Designing a minibinder against a Woesearchaeota nucleoside 2-deoxyribosyltransferase

The target is nucleoside 2-deoxyribosyltransferase from Candidatus Woesearchaeota archaeon.

Target sequence: MKNILVLGALPKDEERIGIYKSIASVCKEHADNISTPIETAGFKGTEKERYERAFQKVREADLIIGELSEPSTGQGMEIMEAANLNKPVVILALEGSKVSGLVRGCPAVKKILFYNDKGDLKKKLEKHLTS

Starting binder sequence: SNSSSPKDQKLKKEIVKISKEQIKESKVSPQKFFDALLYAYVLADVAKEMEKIAIKKLPKNINKKKVKKIVELLEMSEISKFKMIMEVRDEIFS

The two are predicted to dock like this:
């Protein structure tokens, strides 16, 4: 596929960065371009420009991966737009995290994968992408 | 993180200098320049990969030797490469 978009909380520490690097390491074998919250954190712009950039990336995506261990209102808006555009969504969340009932009921959400660590995340995501 | 470390402050100043030179010489926008560094940071396991990926995302006229130098300096940082890239970016956009 051409584009994978990774949604998630802006990285606040090395653990969050490591999660996104782990997701990207799997996805780079399946897509030409991987966009993650690490690049979003680096974007300098107005709130309007951030909104426009976020939804342009949703429109360009062939697959959306939502890492929802730390959910936000913005991620919910992006997942709803993915559903409106008939784009497939895969949810990743740390085992024990609460995933919103609206996300679980979203018709675009094809799979929800709970993981225990970065190794488990990579294994489950790779299995899904090759199935 | 400790961005006030004398070592890291010196590294930050040098990376800022080289980054400003690259932006001016190649006419790449500051935003596109840091997008490329962060993209490469995410995808690379080692410094050599980060250098190659960043160069690929930047204009053809980018000075590859200066990109290599930036990556080398980032490897020397006591704070994480991510935090150093963000501090350099903040300085350039200030």
């Amino acid at each position: 596929m051409k584009n994978i978009l990774v949604l998630g909380a802006l990285p606040k520490d090395e653990e969050r960065i490591g999660i996104y690097k782990s997701i990207a390491s799997v996805c780079k074998e399946h897509a030409d371009n991987i966009s993650t919250p690490i690049e979003t954190a680096g974007f300098k712009g107005t709130e309007k420009e951030r909104y426009e950039r976020a939804f342009q990336k949703v429109r360009e995506a062939d697959l959306i991966i939502g890492e929802l261990s730390e959910p936000s209102t913005g991620q919910g808006m992006e997942i709803m737009e993915a559903a409106n555009l008939n784009k497939p969504v895969v949810i990743l969340a740390l085992e024990g995290s609460k995933v919103s009932g609206l996300v679980r009921g979203c018709p675009a959400v094809k799979k929800i994968l709970f993981y225990n660590d970065k190794g488990d995340l990579k294994k489950k995501l790779e299995k899904h992408l090759t199935s | 993180s400790n961005s006030s470390s004398p070592k890291d402050q010196k590294l930050k100043k040098e990376i800022v200098k080289i980054s400003k030179e690259q932006i001016k010489e190649s006419k790449v926008s500051p935003q596109k320049f840091f997008d490329a560094l962060l993209y490469a940071y995410v995808l690379a396991d080692v410094a050599k990969e980060m250098e190659k990926i960043a160069i690929k995302k930047l204009p053809k006229n980018i000075n590859k030797k200066k990109v290599k130098k930036i990556v080398e300096l980032l490897e020397m940082s006591e704070i994480s490469k991510f935090k150093m890239i963000m501090e350099v970016r903040d300085e350039i956009f200030s």

Every structure here is computed, and every verdict on binding comes from a prediction of the interface rather than a measurement.

In the first mutant, Y41R+R89M sharply lowers predicted binding. In the starting design, binder Y41, on helix 2, rests against target I17 and hydrogen-bonds through its backbone to target K21. Binder R89, on helix 5, hydrogen-bonds to the backbone of target A41 and G42 and lies against target G42 and K44. The mutant cannot be placed reliably on the target. Arginine at 41 would bring a positive charge near target K21, and methionine at 89 cannot make arginine's hydrogen bonds, so either change could be responsible.

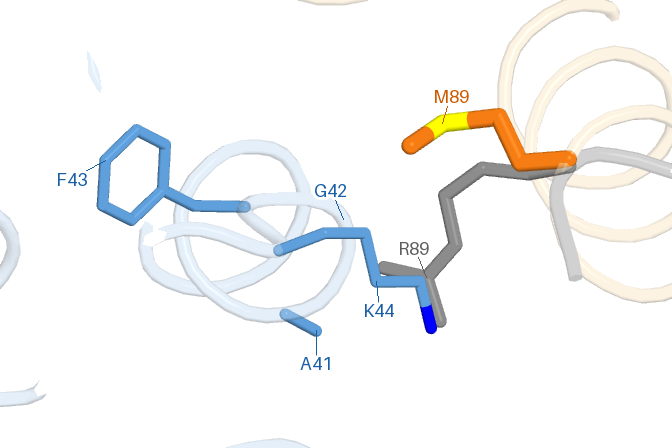
R89M beside target A41, G42, F43 and K44, with the old side chain in gray, the new one in orange and the target's residues in blue. The close-ups each come from a single predicted structure, whose polar contacts are dashed; a bond that most other predictions lack is treated as absent in the text.

The consequence of L38N is weaker predicted binding. Binder L38, on helix 2, sits against target I38 and E39, and asparagine reaches the same residues. Elsewhere, binder F82 picks up target A41, while binder R89 loses its packing with target K44. Since position 38 keeps its partners, the likely cost is chemical: a polar amide is a poorer neighbor than leucine for an isoleucine side chain.

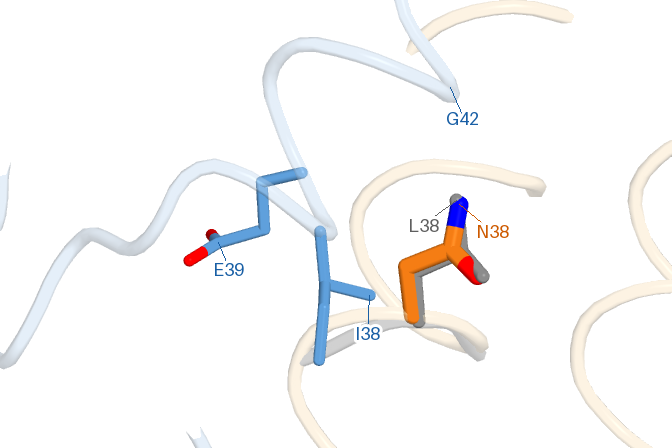
L38N with target I38, E39 and G42.

The binder bearing Q31Y+S80V is predicted to stick far less well than the starting design. Binder Q31, on helix 2, hydrogen-bonds to the backbone of target G42 and K44 and touches F43 between them. Binder S80, in a loop, hydrogen-bonds to target E14. The model finds no dependable arrangement for the mutant. Tyrosine probably cannot reproduce the amide's fit to the target loop, and valine has no hydroxyl to offer the glutamate, but the two effects cannot be separated.

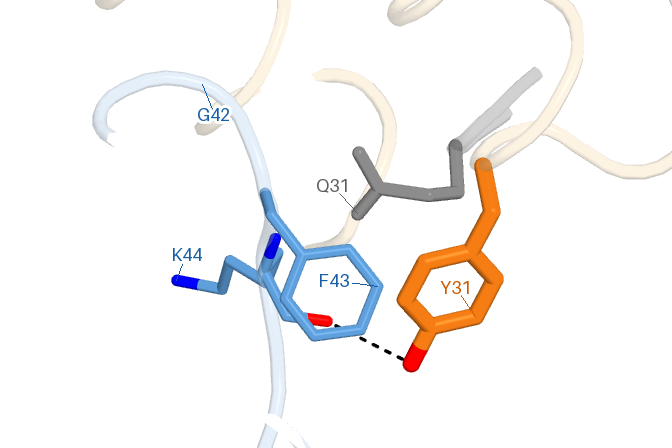
Q31Y with target G42, F43 and K44.

I'd call K57R a winner for predicted binding, and it becomes the best design so far. Binder K57, on helix 3, only grazes target N33, a strand residue, whereas arginine forms a hydrogen bond with it. The charge is unchanged, so the benefit probably comes from the guanidinium group's longer reach and additional hydrogen-bond donors.

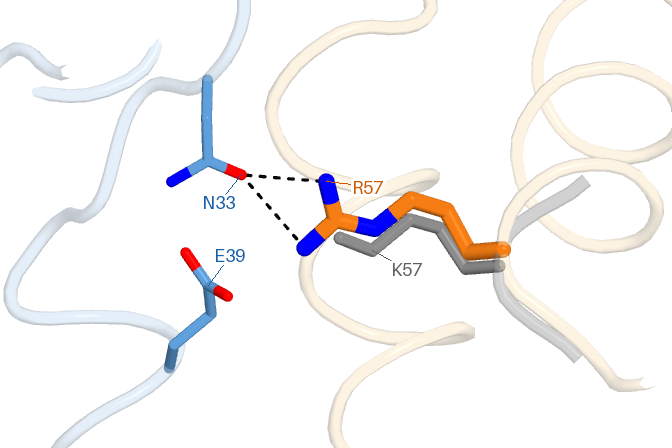
K57R with target N33 and E39.

Here D8S+R57K lowers predicted binding by a wide margin. Binder position 8, on helix 1, has no lasting contact with the target as either residue. The restored lysine at 57 gives up target N33, instead lying against target D32 and hydrogen-bonding to the backbone of A31 and D32. Binder Y41 gains target I38, and binder R89 loses its packing with target K44. Undoing the arginine plausibly accounts for some of the loss, but the contacts do not explain its size.

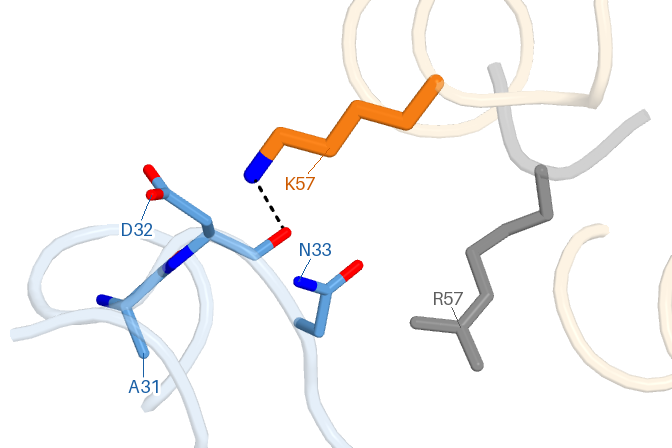
R57K with target A31, D32 and N33, the old binder laid onto the new pose.

The consequence of R57H is a weaker predicted interaction. Histidine makes no sustained contact with the target, so the hydrogen bond to target N33 disappears, and binder Y39 also comes away from target E39. Histidine is probably too short to bridge the gap. Of the residues tried at 57, only arginine makes this bond, and it stays.

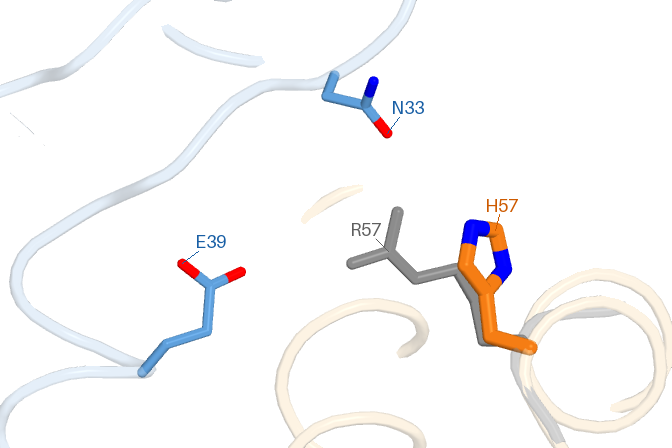
R57H with target N33 and E39.

The binder bearing Y39E+M86Q is expected to hold the target far more weakly than the best design so far. Binder Y39, on helix 2, lies against target I34 and E39, while binder M86, on helix 5, covers target A41 and G42. No trustworthy complex emerges for the mutant. A glutamate at 39 could repel target E39, and glutamine puts a polar group over a small nonpolar patch, so both changes are suspects.

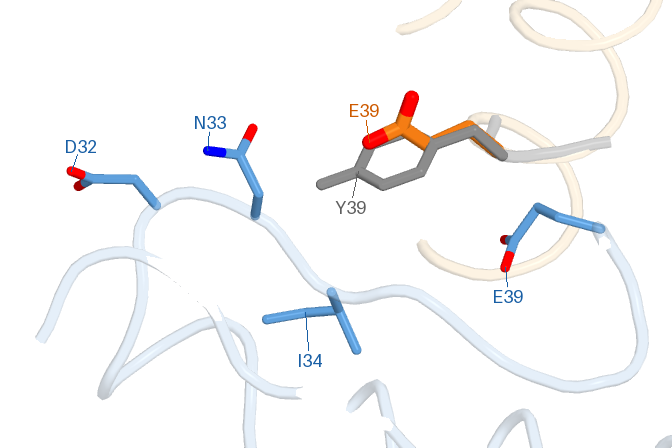
Y39E with target D32, N33, I34 and E39.

I'd call Y39D+Y41S a heavy loser for predicted binding. It removes two rings from helix 2: binder Y39, which meets target I34 and E39, and binder Y41, which meets target I17. Again the binder has no reliable placement. Aspartate and serine are much smaller and more polar than tyrosine, so they probably leave those surfaces uncovered, and the aspartate adds an acid near target E39.

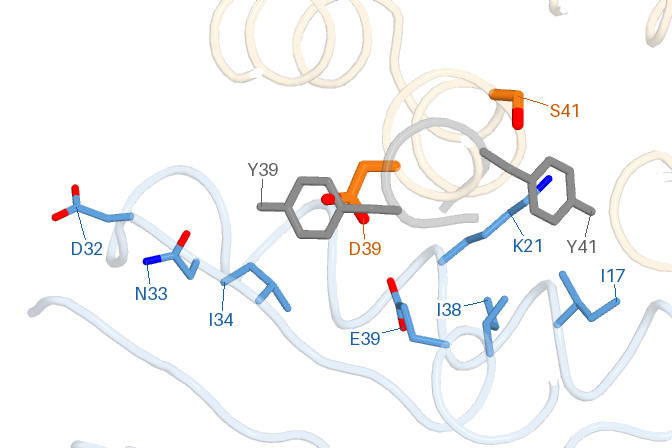
Y39D+Y41S with target I17, K21, D32, N33, I34, I38 and E39.

Here S19M+R89V raises predicted binding, and both changes are carried forward. Binder position 19, on helix 1, stays clear of the target before and after. Valine at 89 gives up arginine's hydrogen bonds to the backbone of target A41 and G42 but still touches target K44, now without a positive charge beside that lysine. Binder Y41 also gains packing with target K21 and I38. Relief of charge repulsion is a plausible reason, though S19M may contribute indirectly. Evidently the arginine is dispensable, which makes Y41R the likelier cause of the earlier Y41R+R89M loss.

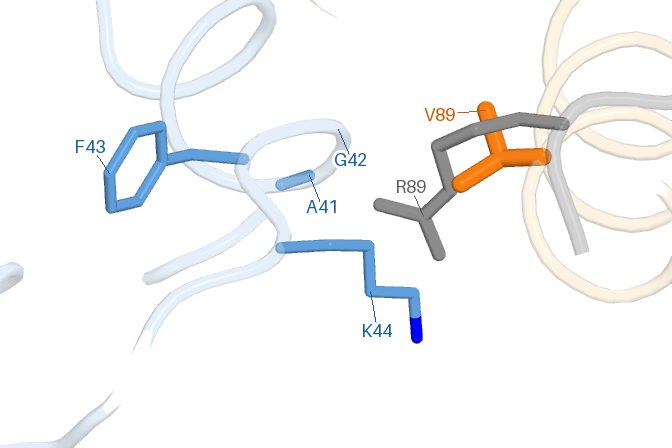
R89V with target A41, G42, F43 and K44.

The consequence of S80D+D90V is greatly weakened predicted binding. In the best design so far, binder S80 hydrogen-bonds to target E14, and binder D90, on helix 5, forms a salt bridge with target K44. The mutant yields no credible binding arrangement. Both changes look electrostatically costly, since one sets an acid beside a glutamate and the other takes an acid away from a lysine. Their separate shares are unknown.

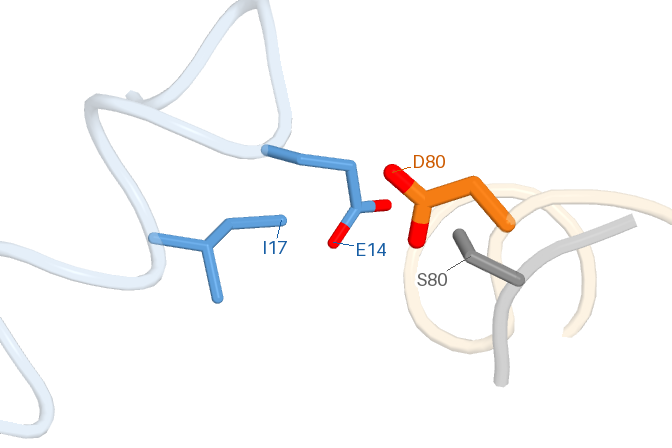
S80D with target E14 and I17, the mutant laid onto the earlier design's pose.

The binder bearing Y41Q+F82V is predicted to bind much worse than the best design so far. Binder Y41 lies against target I17, K21 and I38, and binder F82, on helix 5, spans target P11, I17, I38 and A41. The two rings thus share both target isoleucines. With them replaced, the model cannot settle on a complex, probably because a polar glutamine and a short valine leave too much of this hydrophobic patch uncovered.

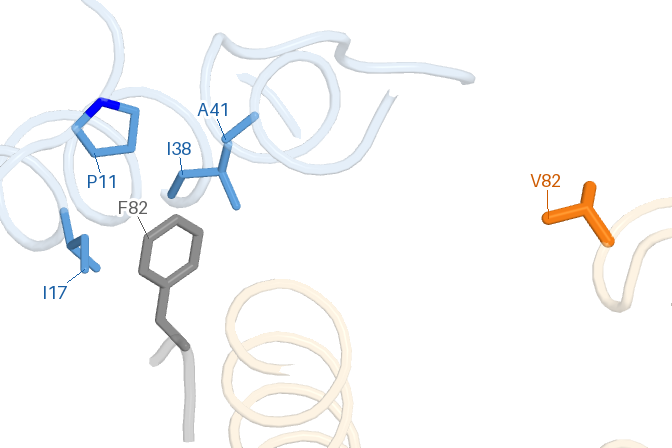
F82V with target P11, I17, I38 and A41, the mutant laid onto the earlier design's pose.

I'd call M86L a loser for predicted binding. Binder M86 reaches both target A41 and G42, whereas leucine keeps only A41. Both side chains are hydrophobic, so shape is the likely issue: long, flexible methionine can lie across the glycine where branched leucine falls short.

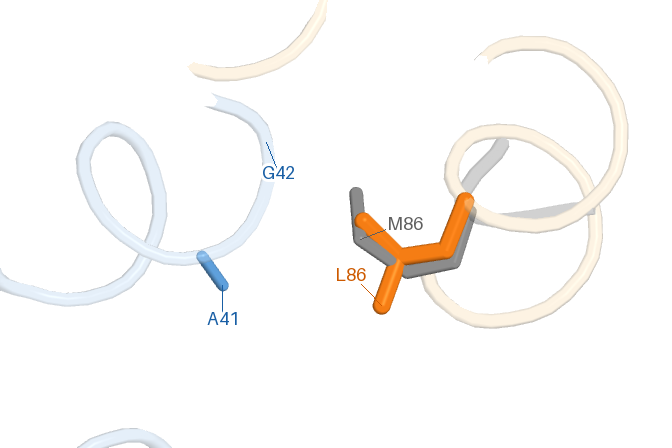
M86L with target A41 and G42.

Here F34I+V46D improves predicted binding, making this mutant the best design so far. Binder F34, on helix 2, has no steady partner on the target, but isoleucine nestles against target G42. Its neighbor, binder D35, gains a salt bridge with target R53. Binder position 46, in a loop, does not engage the target as valine or as aspartate. The new contacts suggest a better fit around position 34, although neither change is tested alone.

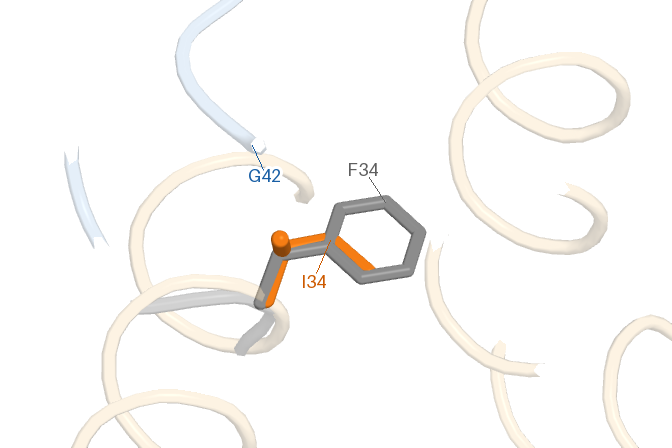
F34I with target G42.

The consequence of L38I+Y41L is reduced predicted binding. Isoleucine at binder position 38 keeps leucine's contacts with target I38 and E39. Leucine at 41 retains the backbone hydrogen bond to target K21 but loses the tyrosine's packing with target I17, K21 and I38. Binder A44 gains a backbone hydrogen bond to target K21 and binder S80 settles against target E14, without making up the difference. The contacts point toward the missing ring, though L38I may also cost something.

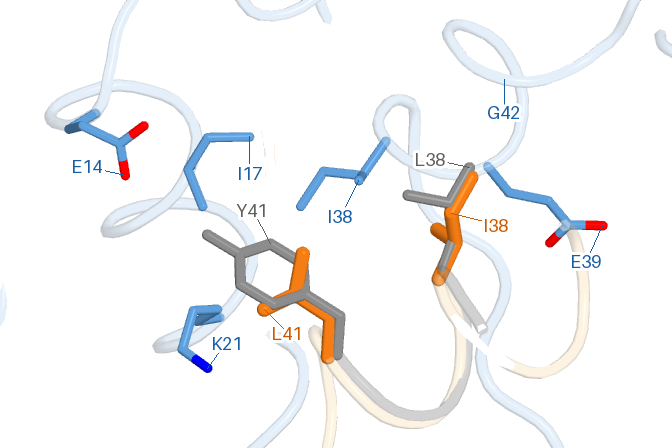
L38I+Y41L with target E14, I17, K21, I38, E39 and G42.

The binder bearing D45S+F82Q is expected to stick less well than the best design so far. Binder D45, in a loop, only brushes target K28, and serine makes no steady contact. Glutamine at 82 keeps target I17 but loses P11, I38 and A41. Binder I34 also leaves target G42, and binder L38 leaves target E39. A new backbone hydrogen bond from binder A44 to target K21 and a salt bridge from binder E49 to target K28 do not compensate. Reduced hydrophobic coverage at 82 seems the likeliest cause, though it is not isolated.

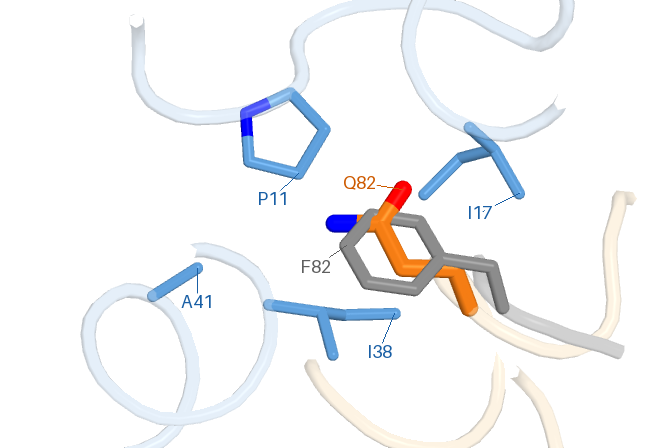
F82Q with target P11, I17, I38 and A41.

I'd call Q31K+D35M a loser in terms of predicted binding. Lysine at binder position 31 keeps the hydrogen bond to the backbone of target K44 but loses the one to G42, along with the contact with F43. Methionine at 35 trades the salt bridge with target R53 for packing against target E39, G42 and F43, and binder L38 gains target G42. The added packing apparently does not repay the lost polar pairings, and neither change is kept.

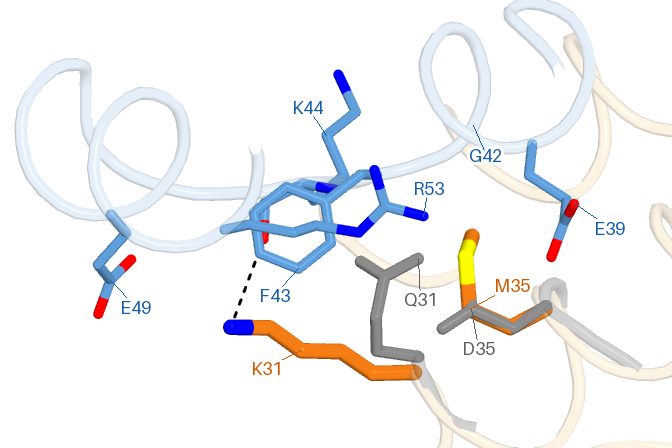
Q31K+D35M with target E39, G42, F43, K44, E49 and R53.

The best design overall is the F34I+V46D mutant, which carries S19M+F34I+V46D+K57R+R89V relative to the start. It is predicted to bind far better than the starting design, with a confidently modelled interface.

Final binder sequence: SNSSSPKDQKLKKEIVKIMKEQIKESKVSPQKFIDALLYAYVLADDAKEMEKIAIKRLPKNINKKKVKKIVELLEMSEISKFKMIMEVVDEIFS

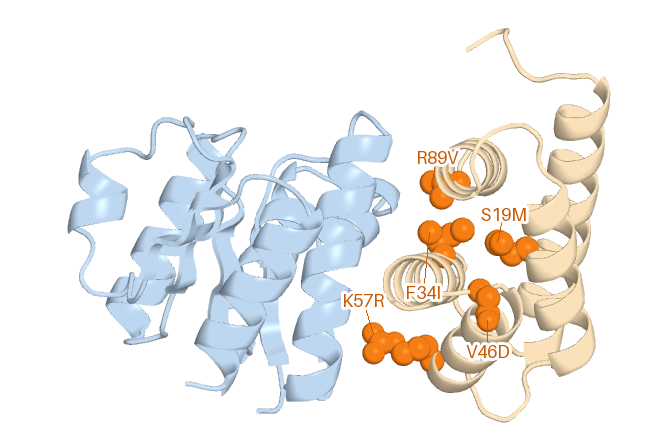
The whole final complex, with the target in pale blue, the binder in pale orange and the side chains that differ from the start as orange spheres.

For this target, the predictions favor broad hydrophobic cover over target P11, I17, I38 and A41, supplied mainly by binder Y41 and F82. Every mutant that replaces either ring fares worse, though always alongside a second change. Single changes support leucine over asparagine at binder 38, against target I38, and methionine over leucine at 86, across target A41 and G42. Binder I34 adds cover at target G42 and Y39 meets target E39. Binder V42 against target I38, L43 against target A24 and K28, and F93 against target K44 complete the packing but remain untested.

Around that core, the predictions favor matched polar partners: binder R57 for target N33, Q31 for the backbone of target G42 and K44, S80 for target E14, D35 for target R53 and D90 for target K44, with an uncharged valine at 89. Only R57 among these is supported by single changes. The things to avoid appear to be shrinking the aromatic residues, making the core polar, giving up polar pairings for extra packing, and placing acids near target E14 or E39 or positive charges near target K21 or K44.